# Substitutions in a minibinder against a phage head-to-tail stopper

The target, a head-to-tail stopper protein from an unclassified Caudoviricetes phage: MADDFTEAFEEWLTATVTVRTFLGPGPKGPRFTDPVSVGPTEDHPGVMVKDGNRLVRGSDTEERMSDASLVMPLVHAAHFEPESEVTLPDGRVRVVVSRSSDRVGLPLAHCRVVLS

The starting design, a 74-residue minibinder with three helices: MSREERVRRALREAIREGIERPARAGERMDSKLMLMQIMYILAIFADDYAGDPDVVRVAEEIIEELFEELRRLQ

Predicted structure:
Amino acid sequence: MADDFTEAFEEWLTATVTVRTFLGPGPKGPRFTDPVSVGPTEDHPGVMVKDGNRLVRGSDTEERMSDASLVMPLVHAAHFEPESEVTLPDGRVRVVVSRSSDRVGLPLAHCRVVLS
Amino acid sequence: MSREERVRRALREAIREGIERPARAGERMDSKLMLMQIMYILAIFADDYAGDPDVVRVAEEIIEELFEELRRLQ
Repeated sequence: MADDFTEAFEEWLTATVTVRTFLGPGPKGPRFTDPVSVGPTEDHPGVMVKDGNRLVRGSDTEERMSDASLVMPLVHAAHFEPESEVTLPDGRVRVVVSRSSDRVGLPLAHCRVVLS
Repeated sequence: MSREERVRRALREAIREGIERPARAGERMDSKLMLMQIMYILAIFADDYAGDPDVVRVAEEIIEELFEELRRLQ
């Protein structure tokens, strides 16, 4: 119990990531927005980066091992469409597998993003 | 001591340690941003423990207390 709580408070919503949001397929391949930095502002916390391996189901029916995930205030969620390209603070580039939200309509609504 | 009281004590101690560790390393946040961080972390943790109603209830009660404190800082 106490160790679980302590571990939760070792990770904070302080990170900034760079996102190229997927806009759909196009004649010359997938289309993306220009890169946008998503991170802390005066009014909102930034992104929590969680490292770890997890078996996930992607948009293409293949099961994949995820090596990172993100958690963030809901205000940041629109950037992270599935198939979007995310550059983590350490420079790793990953692709959004899935995005989900909790506490929608309540205070502290937040978004979880699984990366591959 | 009830299970809820044990959960509350453990959670408050974890929050205290989570705040004090960065401060001991010379890293400080603005008080309003720190309260918001703690509230989001508690909400995320409550979702991770959604199958444990005592953890969820206590986490949400602490969130409400921090929300009132945040209002006082304005």

The site had two adjoining hydrophobic regions. One was formed by target F5, A8 and F9, on a helix near the N terminus, and W12 and L13 in the following loop. The other included target P45, V71, P73 and L108, with the charged D102, R103 and R112 close by. Binder helix 2 spanned both regions, while helix 1 lay against the two phenylalanines and helix 3 reached target R103, P107 and L108.

All structures and binding outcomes described here were predicted by computation, and none was measured. Each round made substitutions in the parent sequence, meaning the best design up to that point, and was judged against it.

1. The substitution M39L, in binder helix 2, was predicted to be strongly deleterious. M39 had rested against target L108, and with leucine there the binder could not be placed reliably. Both side chains are hydrophobic, so the slender, flexible shape of methionine may have mattered. The starting design remained the parent sequence.

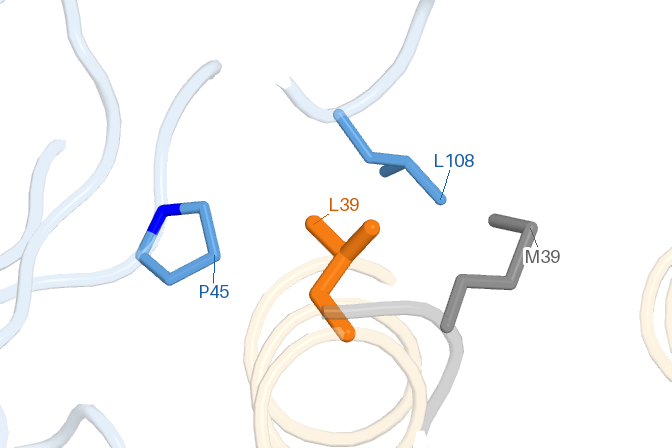
M39L laid onto the parent's pose near target P45 and L108, with the old side chain in gray, the new one in orange and target residues in blue. Only one of the repeated predictions is pictured each time, with dashes for its possible hydrogen bonds; only those that persist from model to model count as bonds in the text.

2. Y40V and D48E were made together in helix 2, and the predicted effect was strongly negative. Y40 had touched target L13, P45, P73 and L108, while D48 formed a salt bridge with target R112. The variant adopted a different pose, with V40 against target A8, F9, W12 and L108, and E48 paired with target K50. Removing the large ring may have unseated the helix, although the two substitutions were not tested separately.

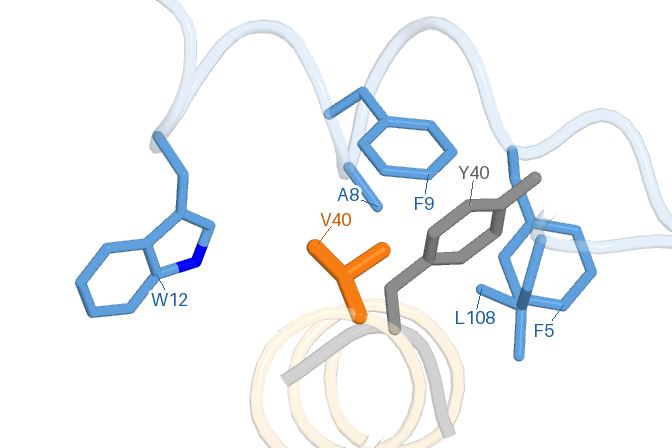
Y40V with target F5, A8, F9, W12 and L108, the old binder laid onto the new pose.

3. Pairing I15T in helix 1 with I44R in helix 2 was predicted to be highly deleterious. I15 had contacted target F9, and I44 had lain against target V71 and H110, with a backbone hydrogen bond to R112. No dependable pose emerged for the variant. Each substitution put a polar group where a hydrophobic side chain had packed, so either could have been responsible.

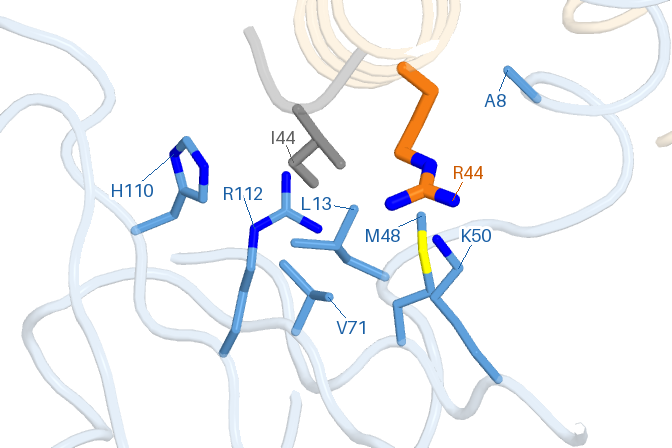
I44R laid onto the parent's pose among target A8, L13, M48, K50, V71, H110 and R112.

4. For E27M, in the loop between binder helices 1 and 2, the predicted effect was neutral. Neither glutamate nor methionine kept a steady contact with the target, so the added hydrophobic group apparently had nothing to pack against. The substitution was not kept.

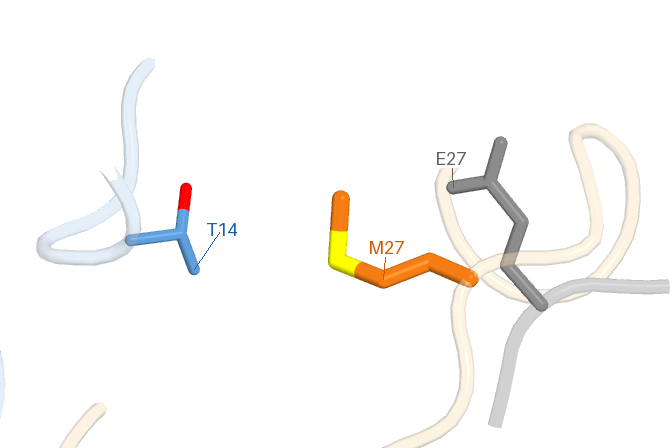
E27M shown with target T14.

5. L11V and A14V, both in helix 1, had a negative predicted effect. L11 and A14 had both packed against target F5. Afterwards V11 only grazed target F9, and V14 met F9 and W12. Binder R6 picked up a contact with F5, but binder I15 lost its contact with F9. Shrinking one side chain while enlarging the other seems to have disturbed the fit against the aromatic rings.

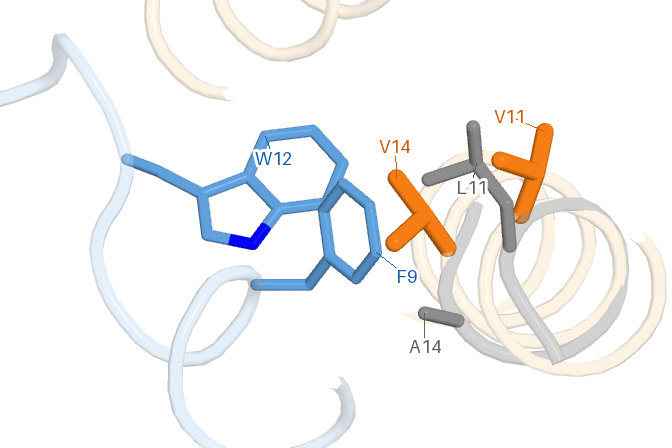
A14V and L11V with target F9 and W12, the old binder laid onto the new pose.

6. On its own, Y40W was predicted to be strongly deleterious. The pose shifted, and W40 left the tyrosine's target partners L13, P45 and P73. It lay instead against F5, A8, F9, W12, L108, A109 and H110, with a hydrogen bond to the F5 backbone. Meanwhile binder V7, A10 and L11 all lost target F5. The larger ring probably did not fit the tyrosine's place, and its new contacts came at the expense of helix 1.

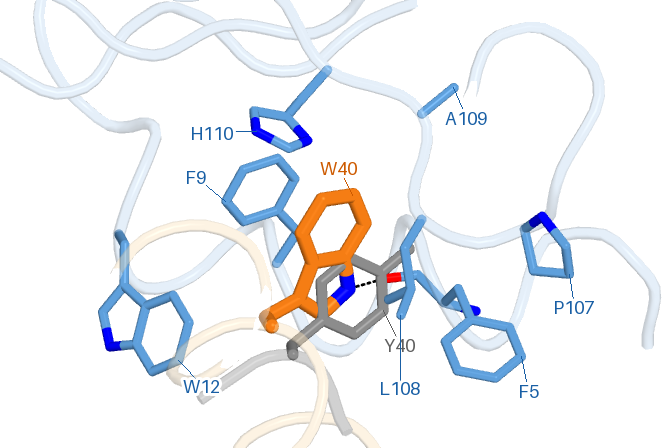
Y40W with target F5, F9, W12, P107, L108, A109 and H110, the old binder laid onto the new pose.

7. This round combined I44V and D47Y in helix 2, with a strongly negative predicted effect. I44 had packed against target V71 and H110. D47 had hydrogen-bonded to H110 while sitting near the like-charged target D102. The variant had no reliable pose, so any relief of that repulsion was evidently not enough. Tyrosine may have been too bulky here, but this round alone could not separate its effect from that of the smaller valine.

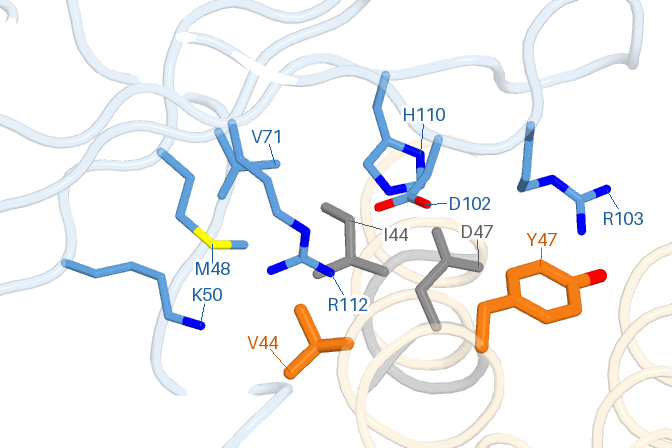
I44V and D47Y laid onto the parent's pose near target M48, K50, V71, D102, R103, H110 and R112.

8. D30S, in the loop before helix 2, and Y49R, at the end of that helix, were together predicted to be beneficial. Position 30 had no lasting target contact before or after. At position 49, a hydrogen bond to target D4 became a salt bridge, and binder V7 and A10 gained contacts with target M1. The new charge pair was the likelier source of the gain, though a contribution from serine could not be excluded. This variant became the parent sequence.

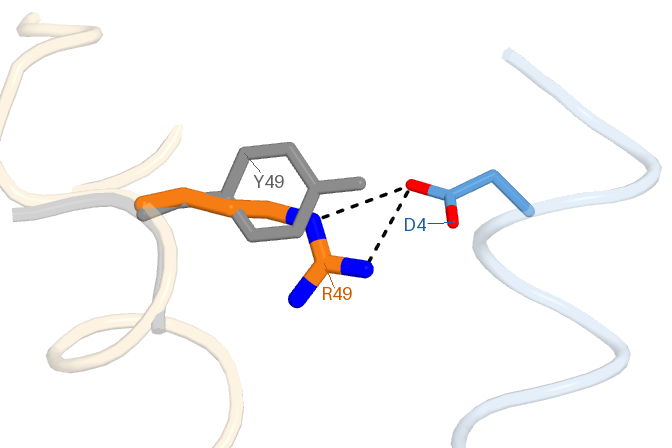
Y49R shown with target D4.

9. S31P, at the start of helix 2, was predicted to be neutral. Neither residue engaged the target steadily. Elsewhere binder V55 gained target F5, and binder A10 lost target M1. Proline is often tolerated in the first turn of a helix, where the backbone needs no amide hydrogen for helical bonding, which may explain the result. The parent sequence kept S31.

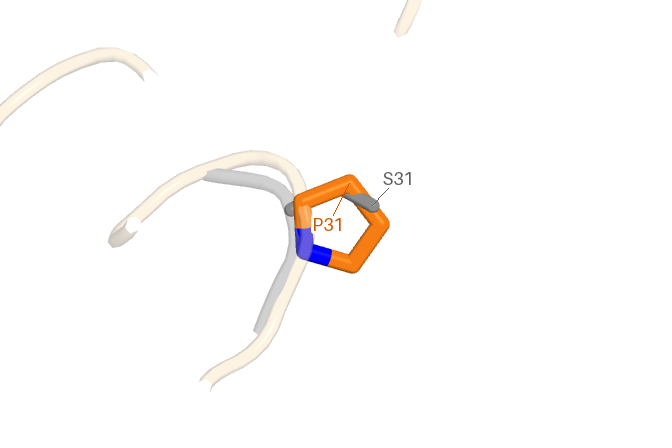
S31P, with no target residue near enough to be drawn.

10. With M39P and Y40W together, the predicted effect was strongly negative. In the parent, M39 touched target L108, and Y40 touched target L13, P45, P73, L108 and H110. The variant could not be positioned with confidence. Proline in the middle of a helix tends to break it, but Y40W had already fared badly alone, so the proline's share was unknown.

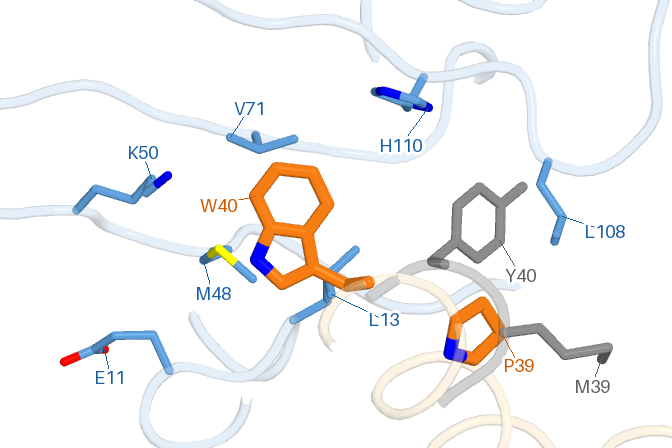
Y40W and M39P laid onto the parent's pose near target E11, L13, M48, K50, V71, L108 and H110.

11. D47T left predicted binding about the same. In this parent, D47 touched target D102 and R103 and formed a salt bridge with the latter, whereas threonine kept only the D102 contact. Removing the charge took away both a repulsion and an attraction, which may have cancelled. D47 was retained.

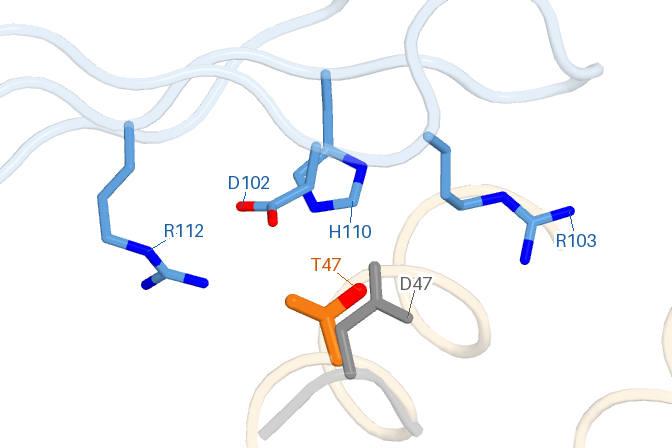
D47T with target D102, R103, H110 and R112.

12. I15L in helix 1 and Q37R in helix 2 were jointly predicted to be highly deleterious. I15 had lain against target F9. Q37 had contacted target W12, L13 and P45 and hydrogen-bonded to the L13 backbone. The variant gave no trustworthy pose. A long, charged arginine may have been a poor match for those hydrophobic surroundings, although the altered branching at position 15 could also have contributed.

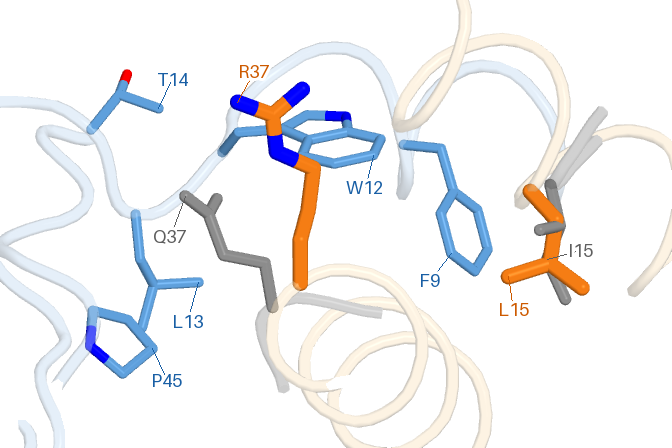
Q37R and I15L laid onto the parent's pose near target F9, W12, L13, T14 and P45.

13. A14I combined with M39I had a strongly negative predicted effect. I39 still reached target L108, but I14 touched only target F9, where alanine had touched both F5 and F9. Binder V7 and A10 lost target M1 and binder L11 lost F5, while binder E17 and R21 gained target W12. As in round 5, a larger residue at position 14 accompanied rearranged helix 1 contacts, suggesting crowding. Position 39 had also been sensitive, however, so the cause remained uncertain.

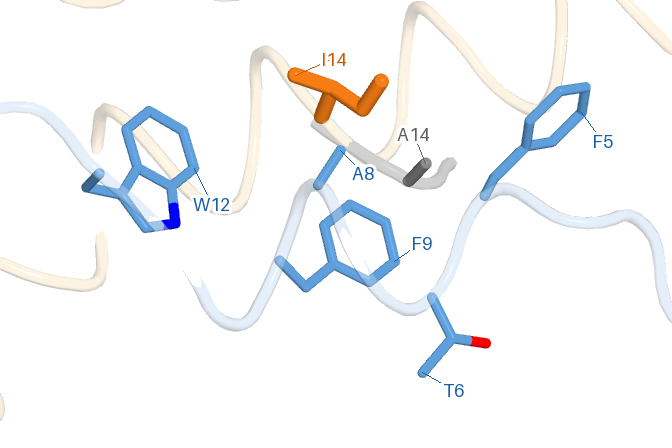
A14I with target F5, T6, A8, F9 and W12.

14. The single substitution Q37N had a positive predicted effect. Asparagine, one methylene shorter than glutamine, gave up target P45 but kept the packing against W12 and L13 and the hydrogen bond to the L13 backbone. Binder P22 replaced binder R24 as a contact of W12, and binder M36 gained target D43. The shorter amide may have let the neighbouring surfaces settle together while preserving the hydrogen bond. N37 joined S30 and R49 in the parent sequence.

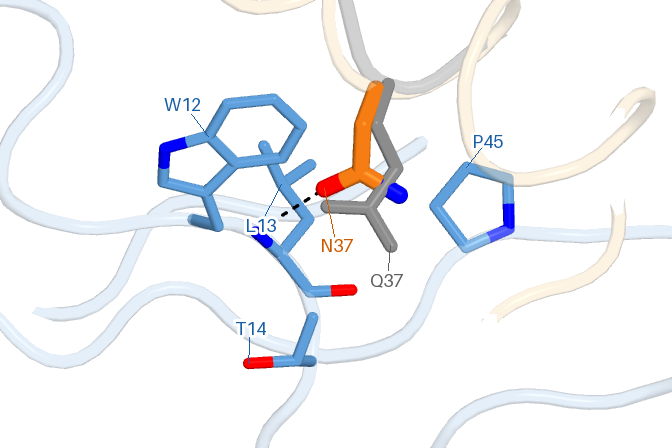
Q37N with target W12, L13, T14 and P45.

15. At the same position, N37I was predicted to be strongly deleterious. N37 had packed against target W12 and L13 and bonded to the L13 backbone, and with isoleucine no reliable pose was found. Isoleucine is branched close to the backbone, and its side chain cannot form hydrogen bonds. Taken with the glutamine and arginine variants, this suggested that the position needed a compact, neutral, polar group despite its hydrophobic neighbours.

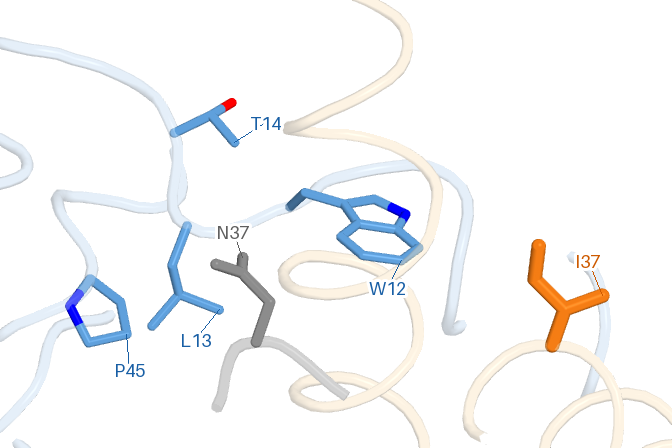
N37I laid onto the parent's pose near target W12, L13, T14 and P45.

16. The predicted effect of I62L, in helix 3, was neutral. Neither side chain made a consistent target contact, although binder I19 gained one with target W12. A conservative exchange off the contact surface apparently mattered little, and it was not carried forward.

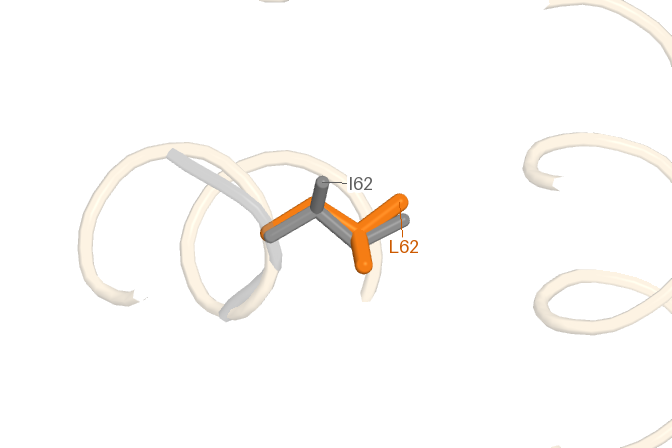
I62L, with no target residue near enough to be drawn.

17. A50R, in the loop after helix 2, was predicted to be neutral. Alanine had no steady partner, whereas arginine formed a salt bridge with target D102. Binder P22 lost its contact with target W12. A new salt bridge may gain little once the costs of shedding water and ordering a flexible side chain are paid, which could have been the case here. The parent sequence kept A50.

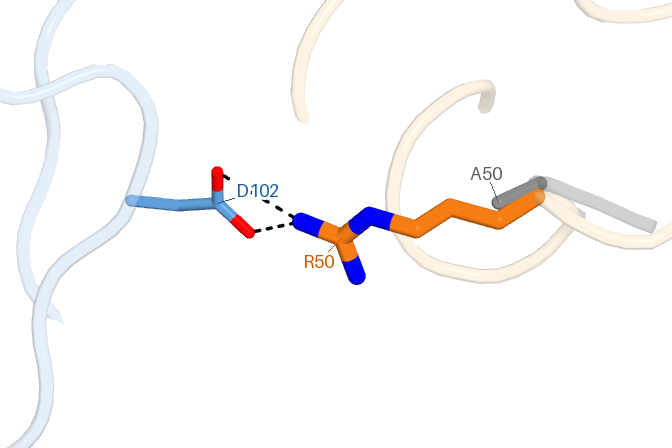
A50R shown with target D102.

18. L33H and I44V, both in helix 2, together made little difference to predicted binding. L33 had rested on target H44 and P45, while histidine touched target E42 and hydrogen-bonded to the T41 backbone. V44 kept target H110 but lost V71. Both changes may have been mild, or they may have offset each other, and neither was kept. The tolerance of valine here pointed to D47Y as the likelier problem in round 7, although the parent sequences differed.

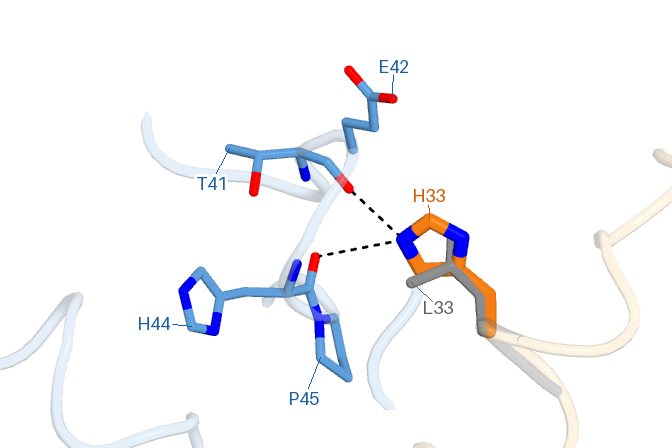
L33H with target T41, E42, H44 and P45.

The best design overall came from round 14 and carried D30S, Q37N and Y49R. It was predicted to be far better than the starting design, and its interface was modelled with confidence.

Its sequence: MSREERVRRALREAIREGIERPARAGERMSSKLMLMNIMYILAIFADDRAGDPDVVRVAEEIIEELFEELRRLQ

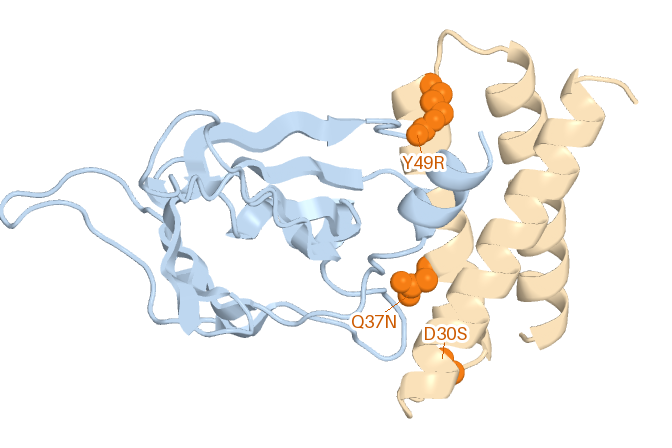
The whole final complex, with the target in pale blue, the binder in pale orange and the side chains that differ from the start as orange spheres.

The predictions favored a binder whose helix 2 carried most of the interface, with closely fitted side chains. Tyrosine suited position 40, among target L13, P45, P73, L108 and H110, and methionine suited position 39, against target L108. Hydrophobic binder residues I38, I41, L42 and F45 covered the target's aromatic patch, though they were never varied, and helix 1 met the same patch with L11, I15 and a small A14. Position 37 did best with a short amide bonded to the target L13 backbone. A positive residue at position 49, opposite target D4, appeared helpful, although it was tested only alongside D30S. Binder K32, D48 and E60 supplied further salt bridges to target D43, R112 and R103, respectively. Position 44 accepted isoleucine or, alongside L33H, valine, and position 47 accepted aspartate or threonine.

The predictions disfavored leucine at binder position 39, tryptophan at 40 and isoleucine at 37. Less certainly, because the evidence came from paired substitutions, they also argued against larger residues at 14, smaller ones at 11 and 40, replacing I15, arginine at 37 or 44, and tyrosine at 47. Single substitutions at positions with no steady target contact brought no predicted gain, even when one added a salt bridge.